Student: The target is a BTB domain-containing protein from Teratosphaeriaceae, possibly just one domain of it.

Target sequence: MDDTTVERPARRDVIVVEGGDIILALPQDQFLQVSSVVLSYASPVFKALFGPRFKESSQVRSDVQPKEVALPEDDPVIMTDLCHLLHSQKPSNHNERGVSSPQELYALAVAADKYDCVHTISLQTEAMLSRFLAFRGTVKLSFQQMAYLIAAAASLNHGRHYYLFTKRLILDYYELYSGLITDKTDEILSLETILTKNSVRPPV

Starting minibinder: MKEKEKKLEELKTNIVIMGMILKLLKKRPDLWISGFIEDNDDDDDDEDEEEVKKEFEEWYDILEKFFEKMLKELEELEEELEE

Here is the predicted structure of the unmutated complex.
């Protein structure tokens, strides 16, 4: 007697906008009800994905039955946040998970770049990055967190944040990173020597 | 499970990310330059574009050296794990 006890996992539905005509089907049974008009206006990639054929005469497409579009490669948490931002919704207060770490902000940046909608969320992502500029003194971001912030700022087109985080990575994290990676040898290598710019030696 | 294996995995991740940062700097030098200008500009002055591009090259060289140091430490850690 074969046991196919695989139950269908509970479907997780998030209504990003009431009356949305598209359901984005994401991994882990995450489904987002969104507006094709809003997403198409914000993202040329979604505009192409939804195309004129998605707006018409399909027997299953109607305001009562939103059309499902599968996005199997996208992270459900990040896409939920992106879709809230694209619909001018509060991205995180309702689920507390919003974009709250450098890693999640970088993942959001990658998704926004993939869908060519970085400009649309520029004010929100600037504010998200700015929260990390205030981290100094007793609370320091790790090297990896700083690197994620640099990559996110570049992908999100925030030049000032990009510059400031690269500067901070060199000044703060080079010393910390060197201590974590190579014990004991750092007293020979002066940080100022490395920062003098005239240390140009291509690796062999 | 060894501490060295955990350290190796973390280093590999950081190397990949740092390599992506260097690629982004090369692909988008204008973005970095505009950010540098915005943070260092007092509103009035301008655009000595060759001087700012030189500043970008100097910062890129520093970051590239950082990346090279990470690669050297990867080699050393891998040799230790191979015994």
């Amino acid at each position: 007697m074969d046991d196919t006890t695989v139950e269908r996992p509970a479907r997780r539905d998030v209504i990003v906008v009431e009356g949305g005509d598209i359901i984005l089907a994401l991994p882990q049974d995450q489904f987002l009800q969104v507006s094709s008009v809003v997403l198409s206006y914000a993202s040329p990639v979604f505009k192409a994905l939804f195309g004129p054929r998605f707006k018409e005469s399909s027997q299953v497409r109607s305001d009562v039955q939103p059309k499902e579009v599968a996005l199997p490669e996208d992270d459900p948490v990040i896409m939920t946040d992106l879709c809230h931002l694209l619909h001018s919704q509060k991205p995180s207060n309702h689920n507390e998970r919003g974009v709250s770490s450098p890693q999640e902000l970088y993942a959001l940046a990658v998704a926004a770049d993939k869908y060519d909608c970085v400009h649309t969320i520029s004010l929100q992502t600037e504010a998200m990055l700015s929260r990390f500029l205030a981290f100094r003194g007793t609370v320091k971001l790790s090297f990896q967190q700083m690197a994620y912030l640099i990559a996110a700022a570049a992908s999100l087109n925030h030049g000032r944040h990009y510059y400031l985080f690269t500067k901070r990575l060199i000044l703060d994290y080079y010393e910390l990173y060197s201590g974590l990676i190579t014990d004991k040898t750092d007293e020979i290598l002066s940080l100022e020597t490395i920062l003098t710019k005239n240390s140009v030696r291509p690796p062999v | 499970m060894k501490e060295k294996e955990k350290k190796l995995e973390e280093l590999k991740t950081n190397i990949v990310i740092m390599g992506m940062i260097l690629k982004l700097l090369k692909k988008r030098p204008d973005l970095w330059i505009s950010g540098f200008i915005e943070d260092n500009d007092d509103d009035d002055d301008d655009e000595d574009e060759e001087e700012v591009k030189k500043e970008f090259e100097e910062w890129y060289d520093i970051l590239e050296k950082f990346f090279e140091k990470m690669l050297k430490e990867l080699e050393e850690l891998e040799e230790e794990l191979e015994e």

All structures and effects on binding here come from prediction, with no laboratory measurement behind them.

What happens if the binder gets I to H at position 21, L to W at position 31 and F to V at position 66?

Tutor: I21 touches target A147 and I150, L31 lies against target A154, N157, G159 and Y162, and F66 meets target F143, Y174 and Y177. Computed binding goes down sharply. H21 and W31 keep the old partners, but the binder shifts and V66 retains only Y177 of its three. Losing the ring may hurt, though the mutations can't be separated.

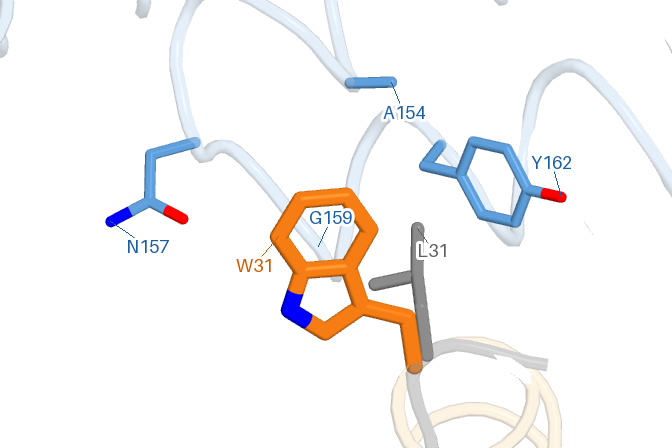
L to W at position 31 beside target A154, N157, G159 and Y162, with the old side chain gray, the new one orange and target residues blue. Only one of the repeated predictions is pictured each time, with dashes for its possible hydrogen bonds; the text counts only contacts that most of the models share.

Student: And L to G at position 31, F to L at position 66 and E to D at position 73?

Tutor: L31 and F66 fill the sites just described, while E73 has no stable partner. This variant comes out far behind in the prediction, with no reliable placement on the target. Stripping away hydrophobic surface at two sites is a plausible cause.

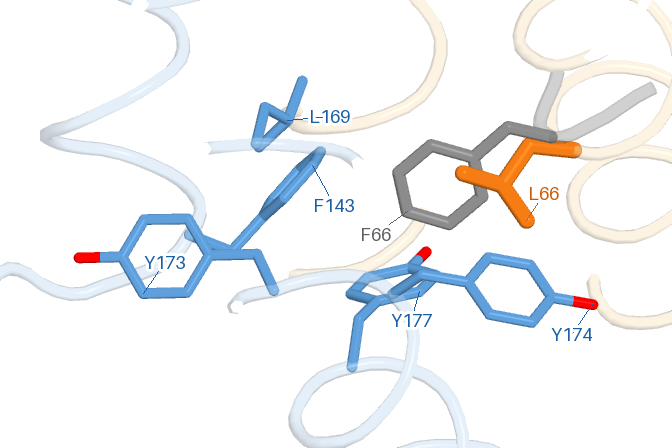
F to L at position 66, overlaid on the earlier pose near target F143, Y174 and Y177.

Student: What about N to D at position 14, L to N at position 31 and E to D at position 73?

Tutor: N14 rests on target F143, L31 on the patch around target A154, and E73 is free. It is predicted to bind much worse, again without a trustworthy pose. A charge beside a ring and a polar replacement for leucine could both be costly.

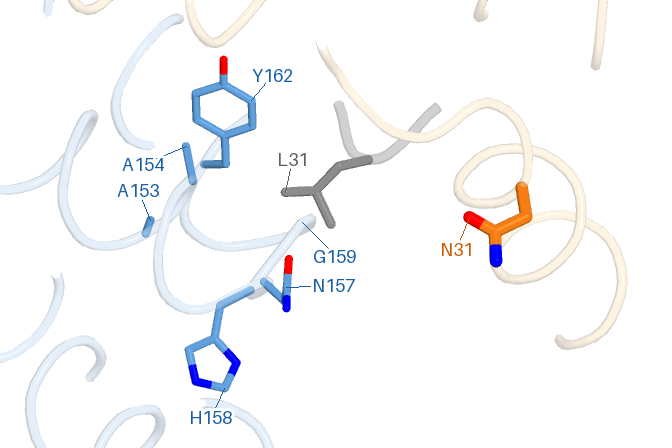
L to N at position 31, overlaid on the earlier pose near target A154, N157 and Y162.

Student: Suppose we take N to S at position 14, G to Q at position 35 and E to I at position 73?

Tutor: Besides N14's contact with target F143, there is only G35 grazing target G159, R160 and Y163. Computed binding stays about level. S14 hydrogen-bonds to target Y173 and Y177, Q35 to the backbone of target R160, and I73 reaches target L180 and I181. Losses elsewhere, including binder W32's hydrogen bond to target T166, may cancel these gains.

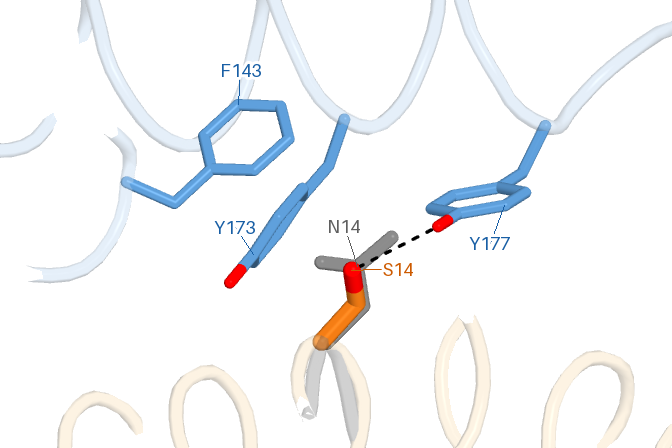
N to S at position 14, with target F143, Y173 and Y177.

Student: What does W to M at position 59 do?

Tutor: W59, in the binder's third helix, leans on target K167 and I170. The variant comes out ahead in the prediction and becomes the reference. M59 keeps only I170, so the contacts don't explain the gain. Perhaps a slimmer, flexible side chain fits more easily.

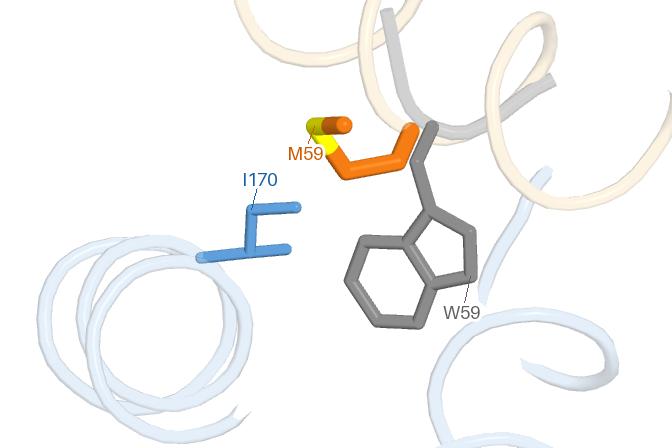
W to M at position 59, with target I170.

Student: From there, how about M to H at position 18, W to V at position 32 and F to V at position 66?

Tutor: M18 touches target F143. W32 covers target Y162 and Y163 and hydrogen-bonds to T166, while F66 meets target I170, Y173, Y177 and I181. Computed binding drops steeply. H18 hydrogen-bonds to Y177, but V32 keeps only Y162, and V66 only Y177 and I181. Valines probably can't fill the space of those rings.

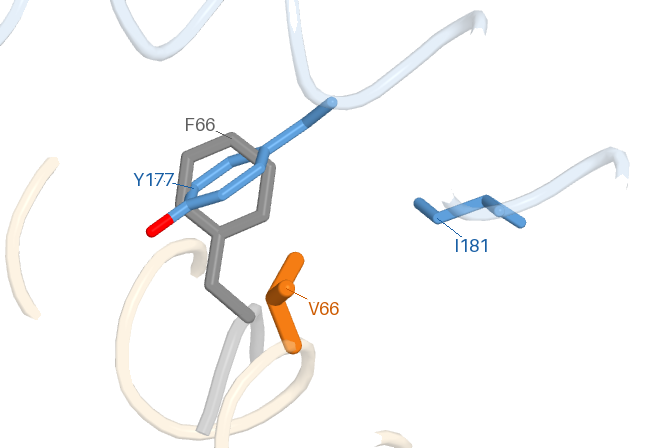
F to V at position 66, with target Y177 and I181.

Student: And F to M at position 36?

Tutor: F36, in the second helix, sits against target Y163. The variant is predicted to bind worse. M36 still touches Y163, but the binder moves, W32 loses its hydrogen bond, and binder I62 and F66 leave target I170. The cost may lie in that rearrangement.

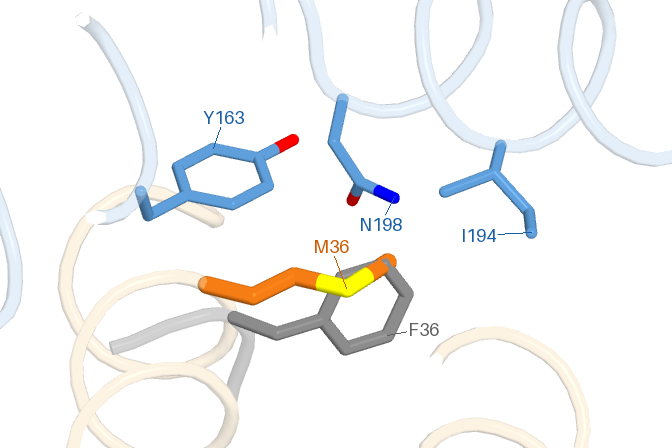
F to M at position 36, with target Y163, I194 and N198.

Student: What of M to I at position 18, L to F at position 31 and M to W at position 59?

Tutor: M18 contacts target F143, L31 the patch around target A154, and M59 target I170. The prediction puts this far behind. I18 loses its partner, F31 adds target H158, W59 stays on I170, and binder L24 leaves target A154 and Y162. Tryptophan at 59 already fared worse than methionine, but the other mutations may contribute.

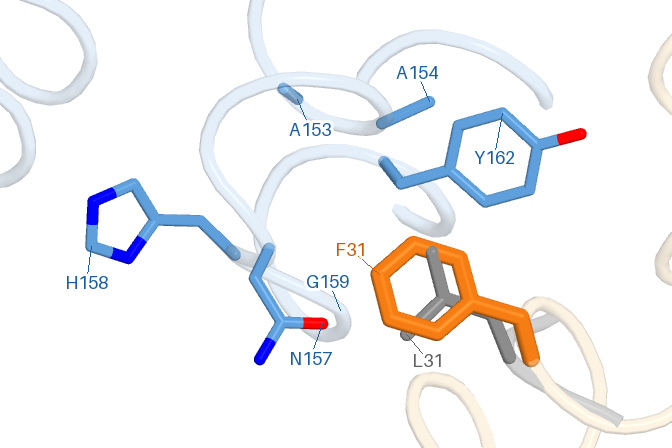
L to F at position 31, with target A154, H158 and Y162.

Student: How does F to V at position 36 fare?

Tutor: F36's partner is target Y163. Computed binding barely moves. V36 keeps that contact, so a ring seems dispensable here. Binder I62 and F66 leave target I170 just as with methionine, so that loss alone can't explain methionine's result. New contacts, such as F66 with target L191, may compensate.

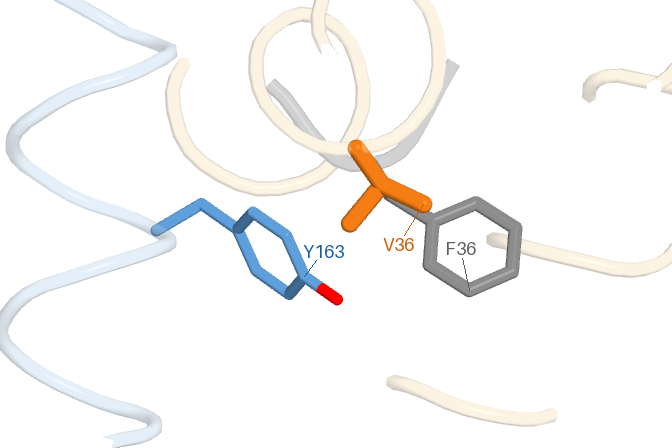
F to V at position 36, with target Y163.

Student: And D to E at position 39?

Tutor: D39 forms a salt bridge with target R160 and touches target Y163. The prediction is essentially unchanged. E39 keeps both and reaches target L164, suggesting that either acid serves.

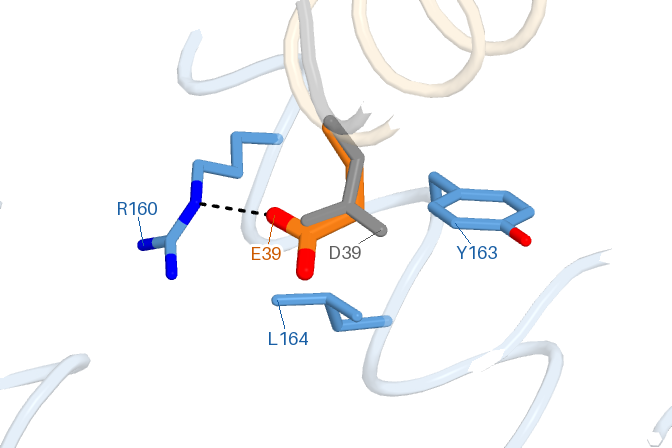
D to E at position 39, with target R160, Y163 and L164.

Student: What if we combine F to M at position 36, M to N at position 59 and K to L at position 69?

Tutor: F36 touches target Y163, M59 target I170, and K69 target Y177 and L180. It comes out level in the prediction. M36 and N59 keep their partners, while L69 meets target Y177, E187 and L191, and binder I62 gains target I194 and L195. That packing may offset the cost M36 showed alone.

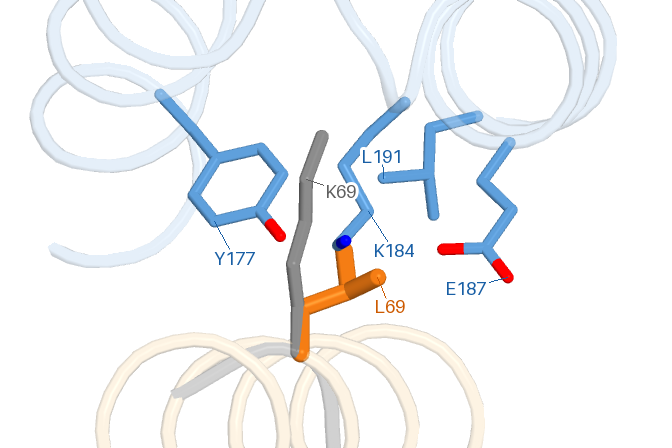
K to L at position 69, with target Y177, E187 and L191.

Student: How about N to L at position 14, L to V at position 24 and N to Q at position 40?

Tutor: N14 lies on target F143, L24 on target I150, A151, A154 and Y162, and N40 brushes target K197. It is predicted to bind about as well as the reference. L14 moves to target Y173, L176 and Y177, V24 keeps I150 and Y162, and Q40 has no lasting contact. The first helix seems able to trade partners.

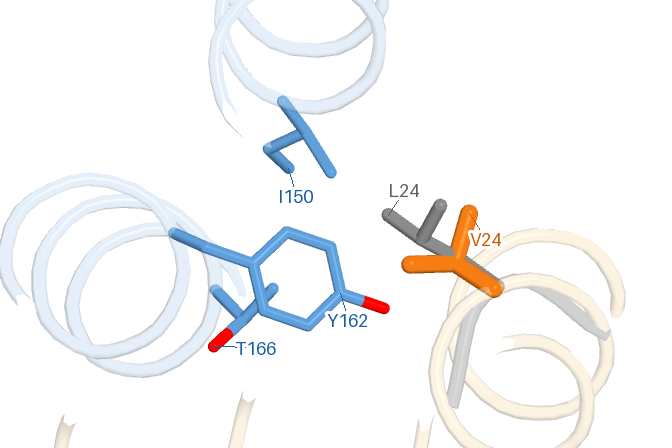
L to V at position 24, with target I150, Y162 and T166.

Student: And L to H at position 25, E to Y at position 47 and E to Y at position 73?

Tutor: L25 rests on target Y162, loop residue E47 is free, and E73 grazes target Y177. Computed binding goes up, making this the reference. H25 hydrogen-bonds to Y162, Y73 packs against Y177, and Y47 only skims target N198. Binder N14 also gains hydrogen bonds to target Q144 and Y177. Better pairing with the tyrosines may help, though no mutation can be credited alone.

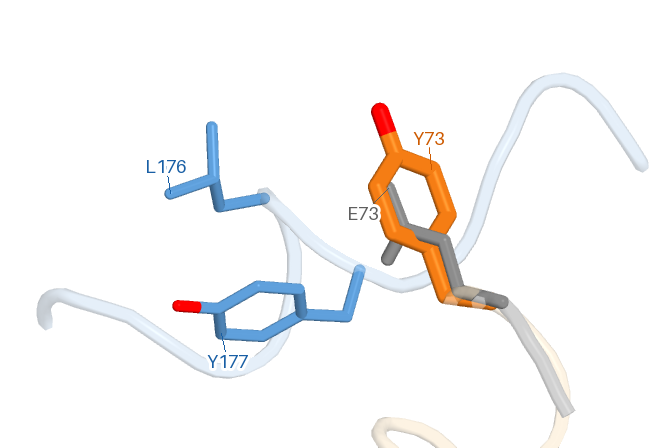
E to Y at position 73, with target L176 and Y177.

Student: What does K to D at position 69 do?

Tutor: K69 now touches target Y174 and makes a salt bridge with target E187. Computed binding holds roughly steady. D69 gives up the bridge and hydrogen-bonds to Y174, so the positive charge looks optional.

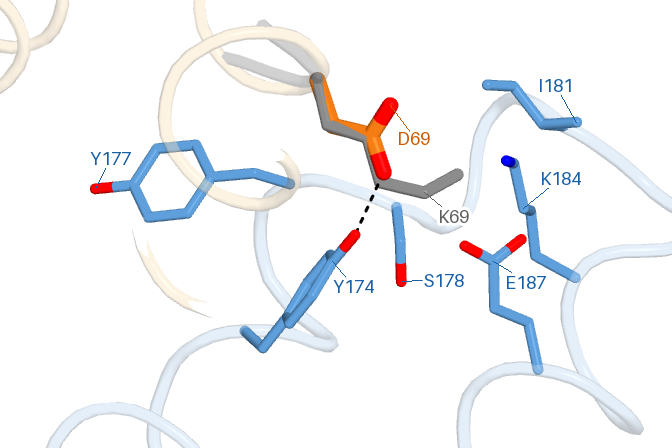
K to D at position 69, with target Y174 and E187.

Student: And D to E at position 39 in this reference?

Tutor: D39 still pairs with target R160 and touches target Y163. The prediction is again a tie. E39 preserves both and adds target L164, so the extra length apparently matters little.

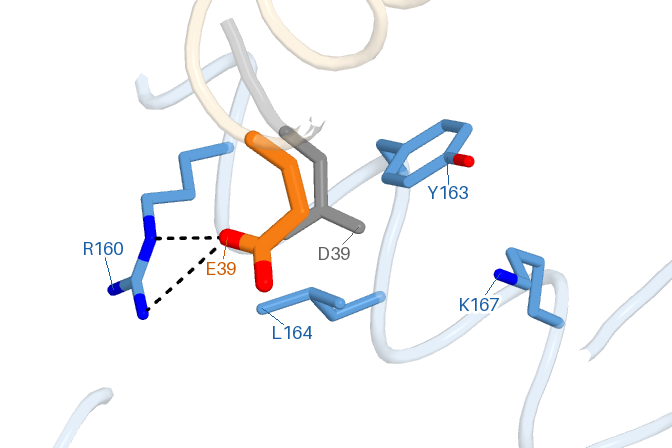
D to E at position 39, with target R160, Y163, L164 and K167.

Student: What about I to V at position 17, E to K at position 51 and F to Y at position 66?

Tutor: I17 contacts target F143 and Q144, E51 has no steady partner, and F66 nestles among target F143, I170, Y173, Y174 and Y177. The variant comes out behind in the prediction. V17 trades Q144 for target A147, K51 stays free, and Y66 touches only Y177 and target I181. The added hydroxyl may suit this hydrophobic site poorly, though it isn't tested alone.

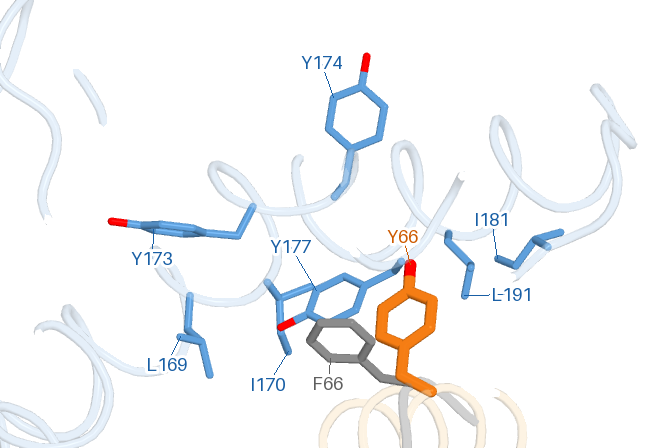
F to Y at position 66, with target I170, Y173, Y174, Y177 and I181.

Student: And L to Y at position 24?

Tutor: L24 sits against target A154 and Y162. Computed binding goes down. Y24 keeps both, but binder H25 loses its hydrogen bond to Y162, and binder R28 its bond to the A154 backbone. Since valine was tolerated in a combination, the ring may simply crowd its neighbors.

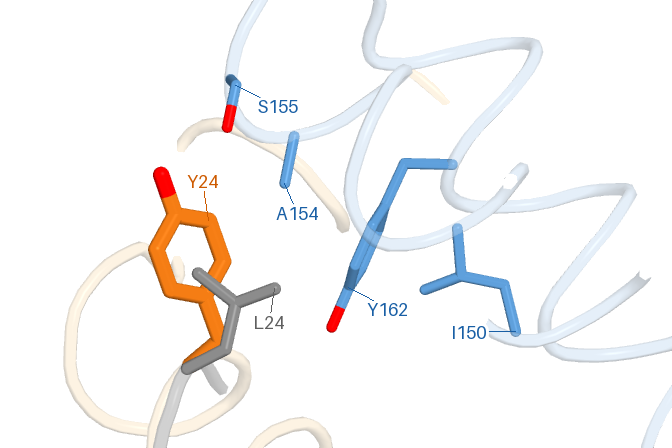
L to Y at position 24, with target I150, A154, S155 and Y162.

Student: What happens with G to D at position 35, D to S at position 44 and E to D at position 58?

Tutor: G35 grazes target G159, R160 and Y163, D44 is free, and E58 brushes target I194. It is predicted to bind much worse. D35 gains a salt bridge with R160, S44 and D58 hold no contacts, and the shift pulls binder W32 off target T166 and K167. Glutamine was tolerated at 35, so size alone is an unlikely cause. Aspartate's poor fit in helices might matter.

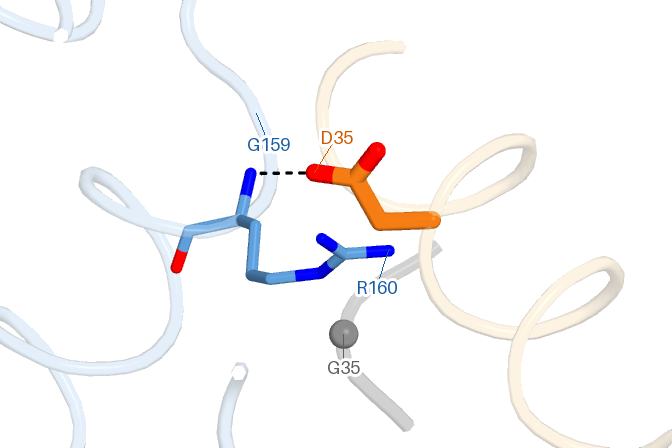
G to D at position 35, with target G159 and R160.

Student: So which design is best, and what does this target want?

Tutor: The best carries W to M at position 59, L to H at position 25, and E to Y at positions 47 and 73. It comes out far ahead of the start in the prediction, with a confidently modelled interface.

Final sequence: MKEKEKKLEELKTNIVIMGMILKLHKKRPDLWISGFIEDNDDDDDDYDEEEVKKEFEEMYDILEKFFEKMLKYLEELEEELEE

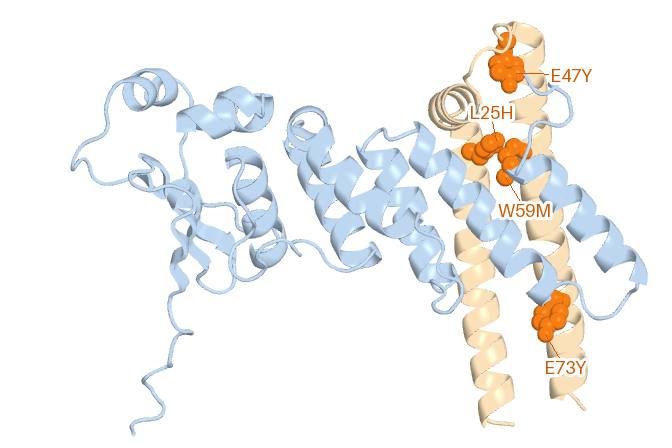
The final complex, with the target pale blue, the binder pale orange and side chains that differ from the start as orange spheres.

Tutor: The predictions favor hydrophobic packing on the target's tyrosine-rich helices. Keep binder L31 by target A154 and Y162, W32 over target Y162 and Y163, and F66 among target F143, I170 and the nearby tyrosines. Every variant replacing one of them fell behind, though always with other mutations present.

They also favor methionine over tryptophan at binder position 59, a modest aliphatic side chain at 24, and H25 and Y73, introduced together, facing target Y162 and Y177. Either acid at 39 pairs with target R160, while positions 14 and 69 look flexible. Avoid tyrosine at 24 and methionine alone at 36, and don't assume that an extra salt bridge improves predicted binding.